Reshaping a nanobody against a bacterial SnoaL-like domain protein

Target, a SnoaL-like domain protein: MDKTDANKALVADFVRDVLRGENPDKLPEYIAGEDYIQHNVDIADGLTGLTTAFAAMAEQGVAMVYDKVFKVLGQGNFVLVLGDGEFGGKPVAFYDLFRVADGKIAEHWDIIEEIPAESEWANTNGKL

Starting nanobody (VHH): EVQLVESGGGLVQAGGSLRLSCVASGITSLIAFAAWYRQPPGNERDWVATIWGSRTKYADSVKGRFTVSRDNAKNTLYLQMNSLEPEDTATYYCWDLLSLIWGQGTLVTVSS

In silico complex, binder last:
Amino acid sequence: MDKTDANKALVADFVRDVLRGENPDKLPEYIAGEDYIQHNVDIADGLTGLTTAFAAMAEQGVAMVYDKVFKVLGQGNFVLVLGDGEFGGKPVAFYDLFRVADGKIAEHWDIIEEIPAESEWANTNGKL
Amino acid sequence: EVQLVESGGGLVQAGGSLRLSCVASGITSLIAFAAWYRQPPGNERDWVATIWGSRTKYADSVKGRFTVSRDNAKNTLYLQMNSLEPEDTATYYCWDLLSLIWGQGTLVTVSS
């Protein structure tokens, strides 16, 4: 498996295990500990920042649901995941960019955008 | 300091039911994001179910037979296990996202 394929597999497994909730205890195995750099302005750096954000969302009743992964694209140390789901009760598209270093997810960027009702679409393809 | 204590394990015949409890002290995140795992004798720990917010997810091997729930007032997570099979024999553990800790486990033995 070349390095790009390994990075894509690591990130895909993180999405399945943690974001889709199928082995959430593996979270520390995926993340570069407290050196993890976060670009979502509502989430602090580090593993602690991430667990605190997940707990806060759950306490507030804000559901983040990762339903389907549409694309996993990789180049060098970067992996982009395109998926859909729910955030705060609204259907959304997730664009998540990850940087992998030393077999761990070291850095994360995201764009989360609401998917409008299908009656509003100019095409039949949607955002994903 | 955070502690998770599982209880409710025991010996039950195939086809029977058990309800496991996990009581947390010193945290509130168990209510929000928590999971059940099990470790069969001589095997690795396997994921069973996750609860986060209003959402739940189950491993295929237990879907339709097990139900996870919680009581926020008691800071307690539950696992209702129905239609038990010998393959469900394991030590069952709860896990908490915020503290990243495990409970001590409770043994479930399902006899044929």

The nanobody sits across two neighboring parts of the target. At target residues R20 to D25, where a short loop runs between helices, binder residues Y37, T50 and K57 make hydrogen bonds, while A35, W47, W95 and W102 lie against the surface. Along the helical stretch from target L47 to A58, the binder presents the nonpolar side chains of A32 and F33 from CDR1 and L97, L98 and L100 from CDR3. Binder R55, in CDR2, also reaches target V65 in a further loop.

All structures and outcomes here come from computational predictions assessed at the interface, not from measurements. Numbering is sequential along each chain and follows no antibody scheme. Target residues are always labeled as such, and the rest belong to the binder. Each mutant is made from and compared with the parent, meaning the best design so far.

Mutant 1. A32N+F33M+W95Y+L97Y alters CDR1 and CDR3 together. In the parent, A32 rests on target A58, F33 and L97 both meet target F54, and W95 covers target P24 and D25. With these substitutions applied, predicted binding is greatly reduced. The mutant cannot be placed reliably on the target, so there are no new contacts to read. Disturbing both parts of the site at once may be too much, but no single substitution can be blamed.

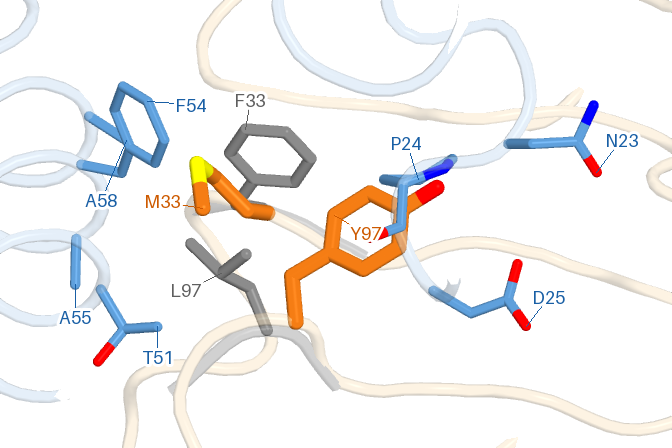
L97Y and F33M, laid onto the parent's pose near target P24, T51 and F54, with old side chains in gray, new ones in orange and target residues in blue. In every panel, a dashed line is a polar contact in that particular model; the text counts only contacts that most of the models share.

Mutant 2. K57Y+L98S replaces a CDR2 lysine and a CDR3 leucine. K57 forms a salt bridge with target E22 and a hydrogen bond to the backbone of target R20, despite that arginine's like charge, and L98 lies against target A55. This variant is predicted to bind far less tightly than the parent. S98 still meets target A55, but Y57 only grazes target R20, V65 and Y66. Losing the lysine's polar bonds is a likely cause, although the smaller side chain at 98 may contribute.

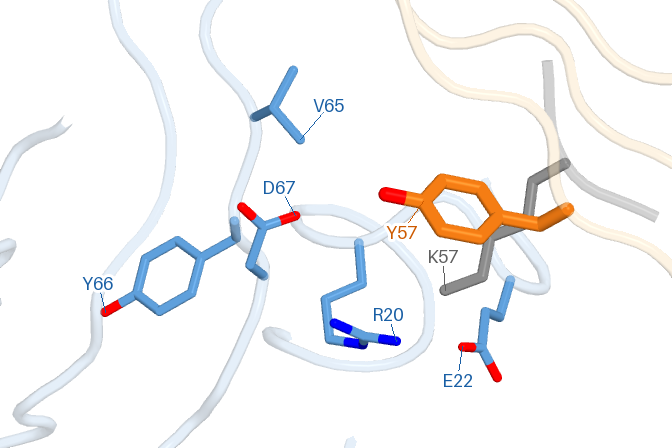
K57Y beside target R20, E22, V65 and Y66.

Mutant 3. T50Y+R55K stays within CDR2, where T50 sits against target G21 and hydrogen-bonds to its backbone, and R55 leans on target V65. Following these substitutions, the modelled complex shows severely impaired binding. No dependable pose emerges. A tyrosine ring probably fits poorly where threonine approaches the target backbone so closely, though this pair cannot separate that effect from R55K.

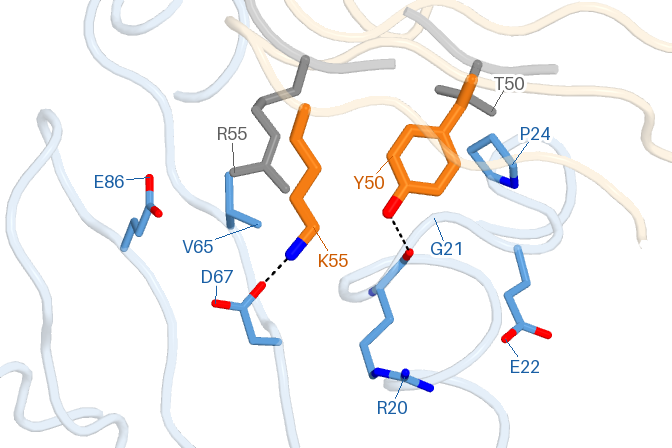
T50Y and R55K with target G21, E22, V65 and E86.

Mutant 4. T50I changes only the threonine that bonds to the backbone of target G21. Computed binding under T50I is strongly impaired, and the binder's placement is again uncertain. Isoleucine keeps threonine's branched shape but is larger and has no hydroxyl. Together with the tyrosine mutant, this suggests that position 50 needs a small side chain able to form a hydrogen bond.

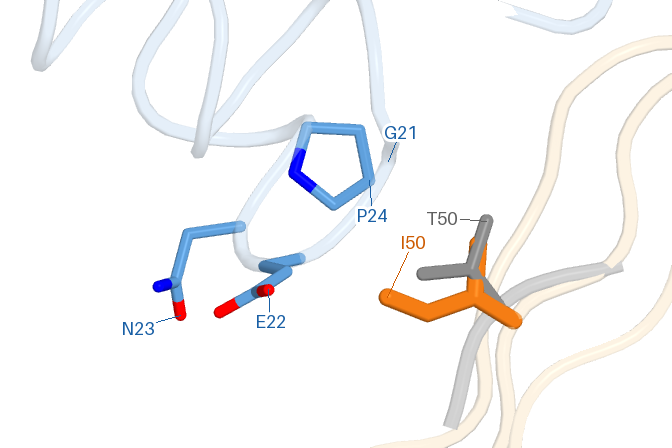
T50I next to target G21, E22, N23 and P24.

Mutant 5. I31Y puts an aromatic ring at a CDR1 position that has no consistent contact with the target. With I31Y applied, binding is expected to be enhanced, and this mutant becomes the parent. Y31 makes no lasting contact either, so the contacts do not explain the gain. An effect on the shape of CDR1 is one possibility.

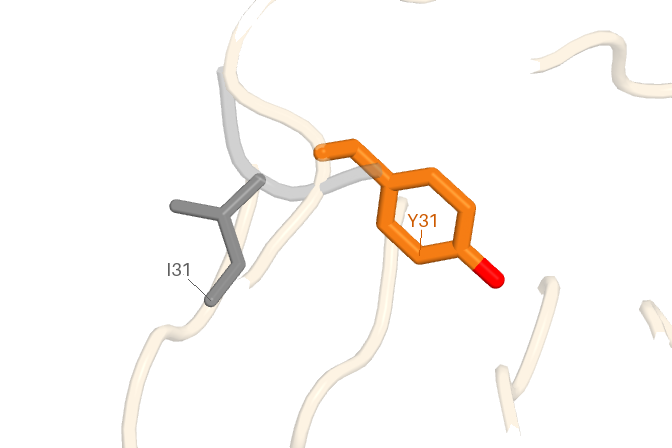
I31Y, with no target residue near enough to draw.

Mutant 6. L97S shortens a CDR3 side chain that, in the current parent, lies against target T51 and F54. The L97S variant is computed to bind much less tightly than the parent. S97 only brushes target T51 and no longer reaches target F54. Added contacts from T50 to target G21 and from W52 to target V65 do not compensate. The leucine probably matters because it buries nonpolar surface on the helix, which a small polar serine cannot cover.

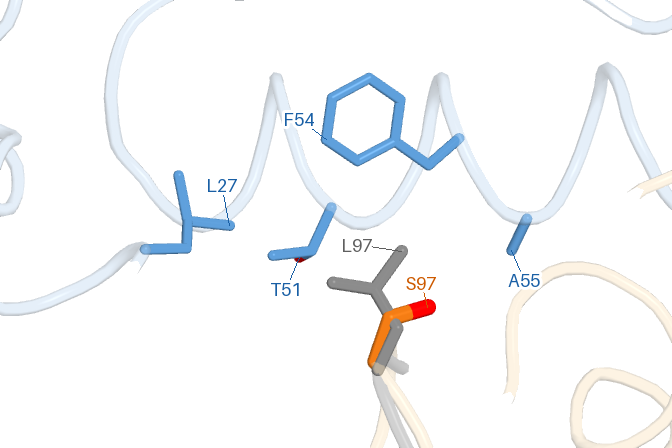
L97S among target L27, T51, F54 and A55.

Mutant 7. G53F adds a ring to CDR2 where glycine makes only glancing contact with target A58. Following G53F, the complex shows greatly impaired binding in the prediction. F53 does reach target M57, A58, V62 and A63. Elsewhere, R55 gains a salt bridge to target D67 and T50 settles against target G21, while F33 loses target P24. More contact is therefore no guarantee of a better interface: the ring may shift the binder, or the loop may miss glycine's flexibility.

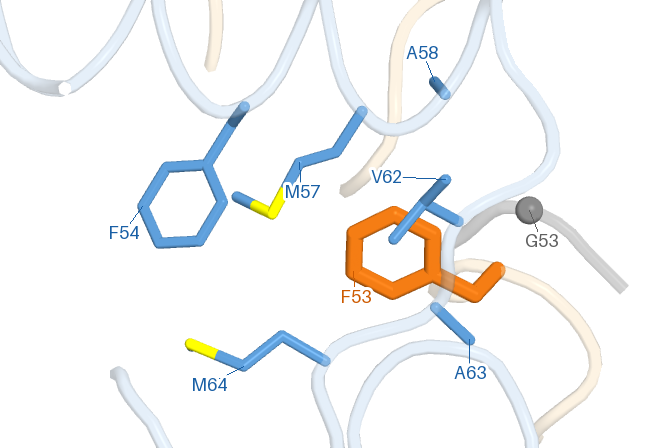
G53F with target M57, A58, V62 and A63.

Mutant 8. S29I swaps a small polar residue for a branched nonpolar one at a CDR1 position with no regular partner on the target. Predicted binding under S29I is impaired. I29 finds no partner either, so the contacts leave this result unexplained. As at position 31, a residue can matter without steadily touching the target.

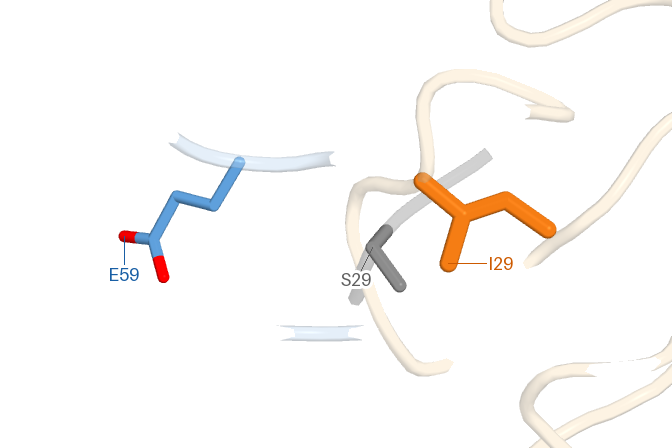
S29I and target E59.

Mutant 9. A35M+G53V enlarges two small residues, A35 lightly touching target P24 and G53 lightly touching target A58. With both applied, modelled binding is sharply reduced. There is no trustworthy pose to inspect. Methionine may be too long for the space beside target P24, but this mutant does not isolate it from the valine.

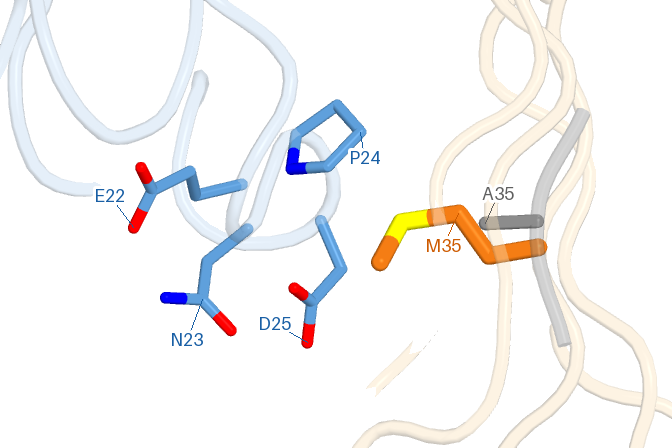
A35M near target E22, N23, P24 and D25.

Mutant 10. K57R+S99Y changes the lysine that bonds to target E22 and the backbone of target R20, along with a CDR3 serine that has no stable contact. The variant is predicted to bind more tightly than the parent, and both substitutions are carried forward. R57 keeps the lysine's interactions and adds a salt bridge to target D67. W52 now meets target R20 and G21, and T50 also rests on target G21. Arginine's broad charged group plausibly helps by spanning the two acidic residues. Y99 does not engage the target, though an indirect contribution cannot be excluded.

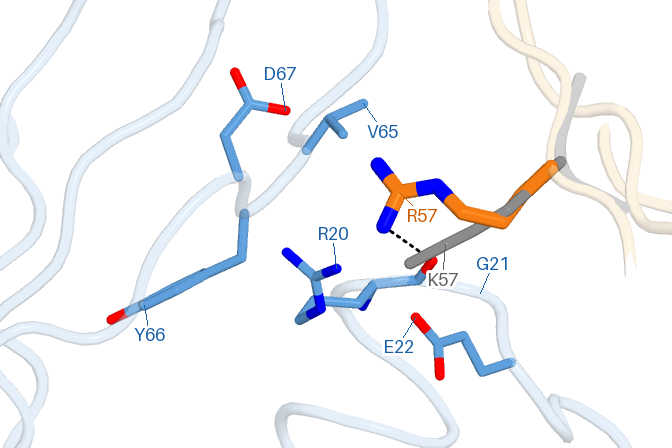
K57R with target R20, E22 and D67.

Mutant 11. T50V+R57E+L97F+L98F alters both parts of the site. T50 bonds to the backbone of target G21, R57 pairs with target E22 and D67, L97 covers target T51 and F54, and L98 meets target A55. Following these substitutions, the computed complex shows severely impaired binding, with no well-defined pose. Glutamate at 57 would face like charges, and valine at 50 lacks the hydroxyl, so both are reasonable suspects. The effect of the two phenylalanines cannot be separated from theirs.

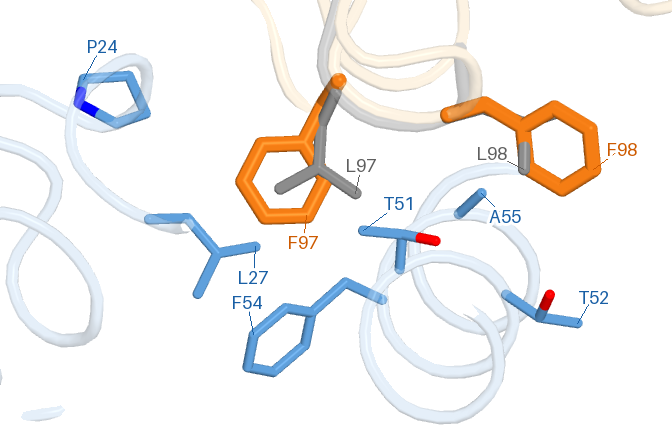
L97F and L98F beside target L27, T51, F54 and A55.

Mutant 12. A32L+G53F adds bulk on both CDR1 and CDR2. A32 lies against target A58 and E59, while G53 skims target A58 and A63. Expected binding under this pair is strongly impaired. L32 keeps only target A58, and F53 meets target M57, A58 and A63. Y37 gains a hydrogen bond to target N23, but W52 loses target R20 and L100 loses target T51. Both mutants carrying F53 fare badly, which suggests that the ring is accommodated at a cost to the rest of the interface.

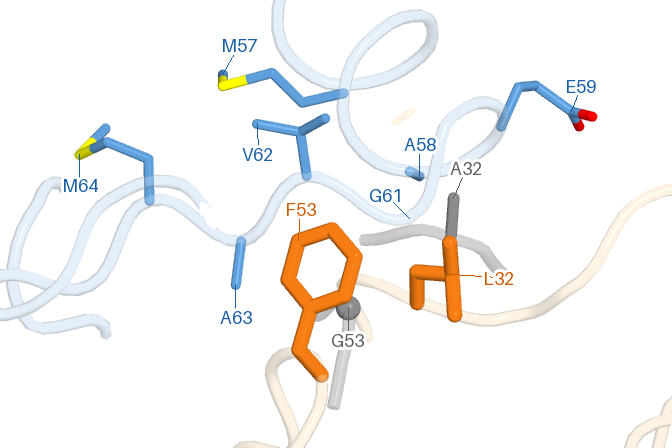
A32L and G53F near target M57, A58, E59 and A63.

Mutant 13. F33M puts a flexible chain in place of the CDR1 ring that touches target P24 and F54. With F33M applied, predicted binding is reduced. M33 contacts target G21 and P24 but not target F54. Y31 picks up target A58, while A32 loses target A58 and E59 and W52 loses target G21. In this setting, methionine appears to favor the target's short loop at the expense of the helix.

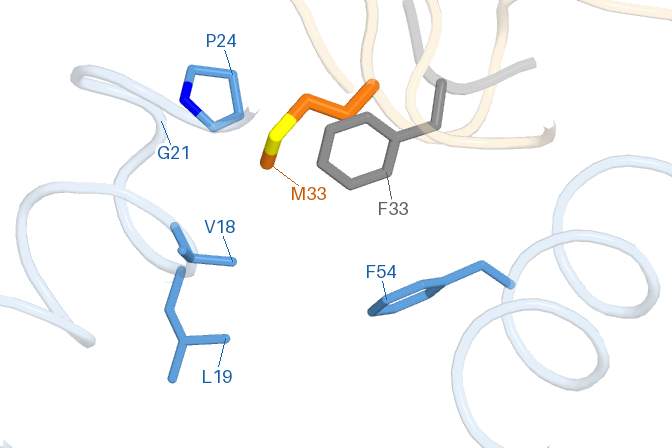
F33M among target V18, G21, P24 and F54.

Mutant 14. F33M+A34L again replaces the ring that touches target P24 and F54, and also enlarges its neighbor, which has no consistent target contact. The variant is modelled as binding less tightly than the parent. M33 once more meets target G21 and P24 without target F54, and L34 makes no steady contact. S29 gains a hydrogen bond to the backbone of target A58, and Y31 reaches target A58 and G61. However, A32 loses target A58 and E59, and R57 loses its bond to the backbone of target R20. The missing contact with target F54 may again be part of the cost.

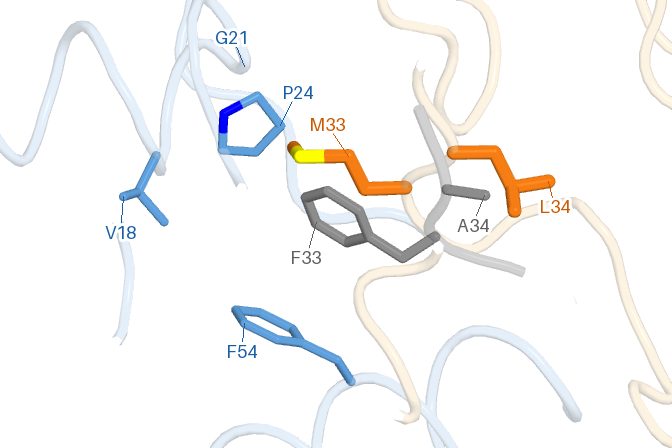
F33M and A34L with target V18, G21, P24 and F54.

Mutant 15. G53V places a compact branched side chain where glycine just reaches target A58 and A63. Computed binding under G53V is impaired. V53 sits against target A58, G61 and A63, while A32 loses target E59. The penalty is milder than phenylalanine's was on an earlier parent, consistent with limited room at this position.

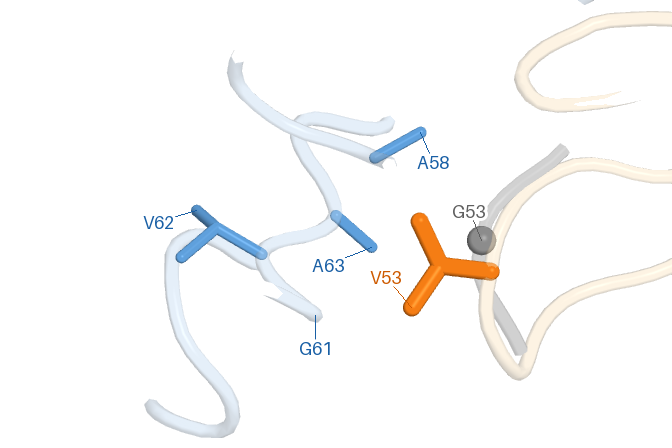
G53V beside target A58, G61, V62 and A63.

Mutant 16. F33M+G53V+S54D+L98R involves all three CDRs. In the parent, F33 touches target P24 and F54, G53 skims target A58 and A63, S54 has no regular contact, and L98 rests on target A55. Following these substitutions, the predicted complex shows improved binding, and all four pass into the new parent. R98 keeps target A55 and adds a salt bridge to target E59. M33 now reaches target F54 as well as target G21 and P24, V53 lies along target G61, V62 and A63, and D54 grazes target A63. A32 moves from target A58 and E59 to target F54. Y37 gains a hydrogen bond to target N23, and W52 trades target R20 for one to the backbone of target M64. Since F33M and G53V are each unfavorable alone, the combination probably allows a slightly different seating. The new salt bridge may help, but no mutant isolates it.

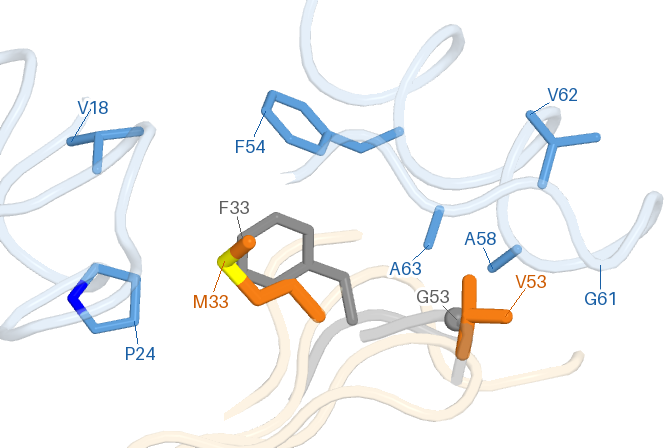
F33M and G53V with target P24, F54, G61, V62 and A63.

Mutant 17. L30Q+R55Y changes a CDR1 leucine that brushes target A58 and E59, and a CDR2 arginine that now rests on target V65 and forms a salt bridge with target E86. With the pair applied, binding is expected to be roughly maintained, and the parent is kept. Q30 makes the same light contacts as leucine. Y55 lies against target A63, V65 and E86 and hydrogen-bonds to that glutamate, which may offset the lost salt bridge.

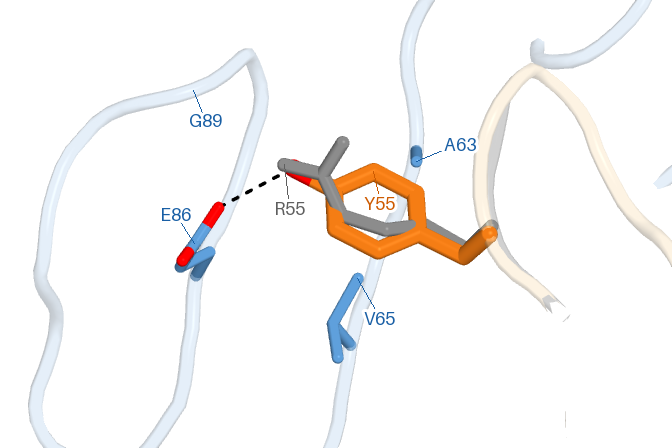
R55Y near target A63, V65 and E86.

Mutant 18. D54N+R57E+W95F+R98K combines three conservative substitutions with a charge reversal. D54 grazes target A63, and R57 now bonds to the backbone of target R20 and Y66 while pairing with target D67. W95 covers target P24 and D25, and R98 engages target A55 and E59. This variant is predicted to bind far less tightly than the parent, and its position on the target is unresolved. Repulsion between E57 and target D67 is a likely contributor, as both mutants with R57E lose a reliable pose. Neither tests it alone, however.

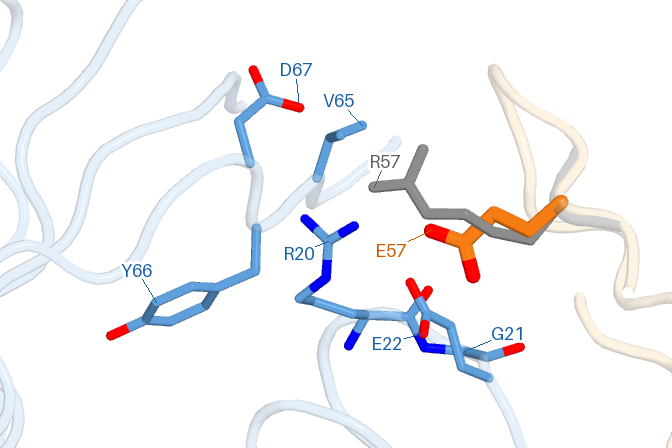
R57E, laid onto the parent's pose near target R20, E22, Y66 and D67.

The best design overall is mutant 16, which carries I31Y+F33M+G53V+S54D+K57R+L98R+S99Y relative to the start. It is predicted to bind far better than the starting nanobody, and its interface is modelled with confidence.

Final nanobody: EVQLVESGGGLVQAGGSLRLSCVASGITSLYAMAAWYRQPPGNERDWVATIWVDRTRYADSVKGRFTVSRDNAKNTLYLQMNSLEPEDTATYYCWDLRYLIWGQGTLVTVSS

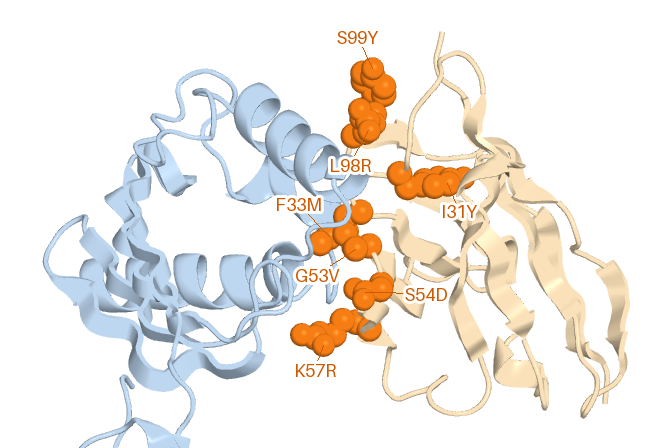
The whole final complex, with the target in pale blue, the binder in pale orange and the side chains that differ from the start as orange spheres.

At target R20 to D25, the predictions favor a close fit supported by hydrogen bonds. Position 50 is best left as threonine, bonded to the backbone of target G21, since every mutant that replaces it fares much worse. Position 35 probably needs to stay small. Y37, W47, W95 and W102 supply the aromatic surface around this stretch, although none is tested alone.

On the helix around target T51 and F54, the predictions favor nonpolar cover from A32, position 33, L97 and L100, with the clearest evidence for leucine at 97. Methionine at 33 and valine at 53 are favored only together and in the company of D54 and R98. Positive side chains appear to suit the target's acidic residues, with arginine at 57 near target E22 and D67 and arginine at 98 near target E59. Position 55 seems to accept either arginine or tyrosine, and tyrosine at 31 helps for reasons the contacts do not show.

The predictions argue against a bulky or nonpolar residue at 50, serine at 97, phenylalanine at 53, isoleucine at 29 and, probably, any loss of positive charge at 57. They also favor judging substitutions in combination, because a side chain that costs predicted binding alone can belong to a better interface once other positions change.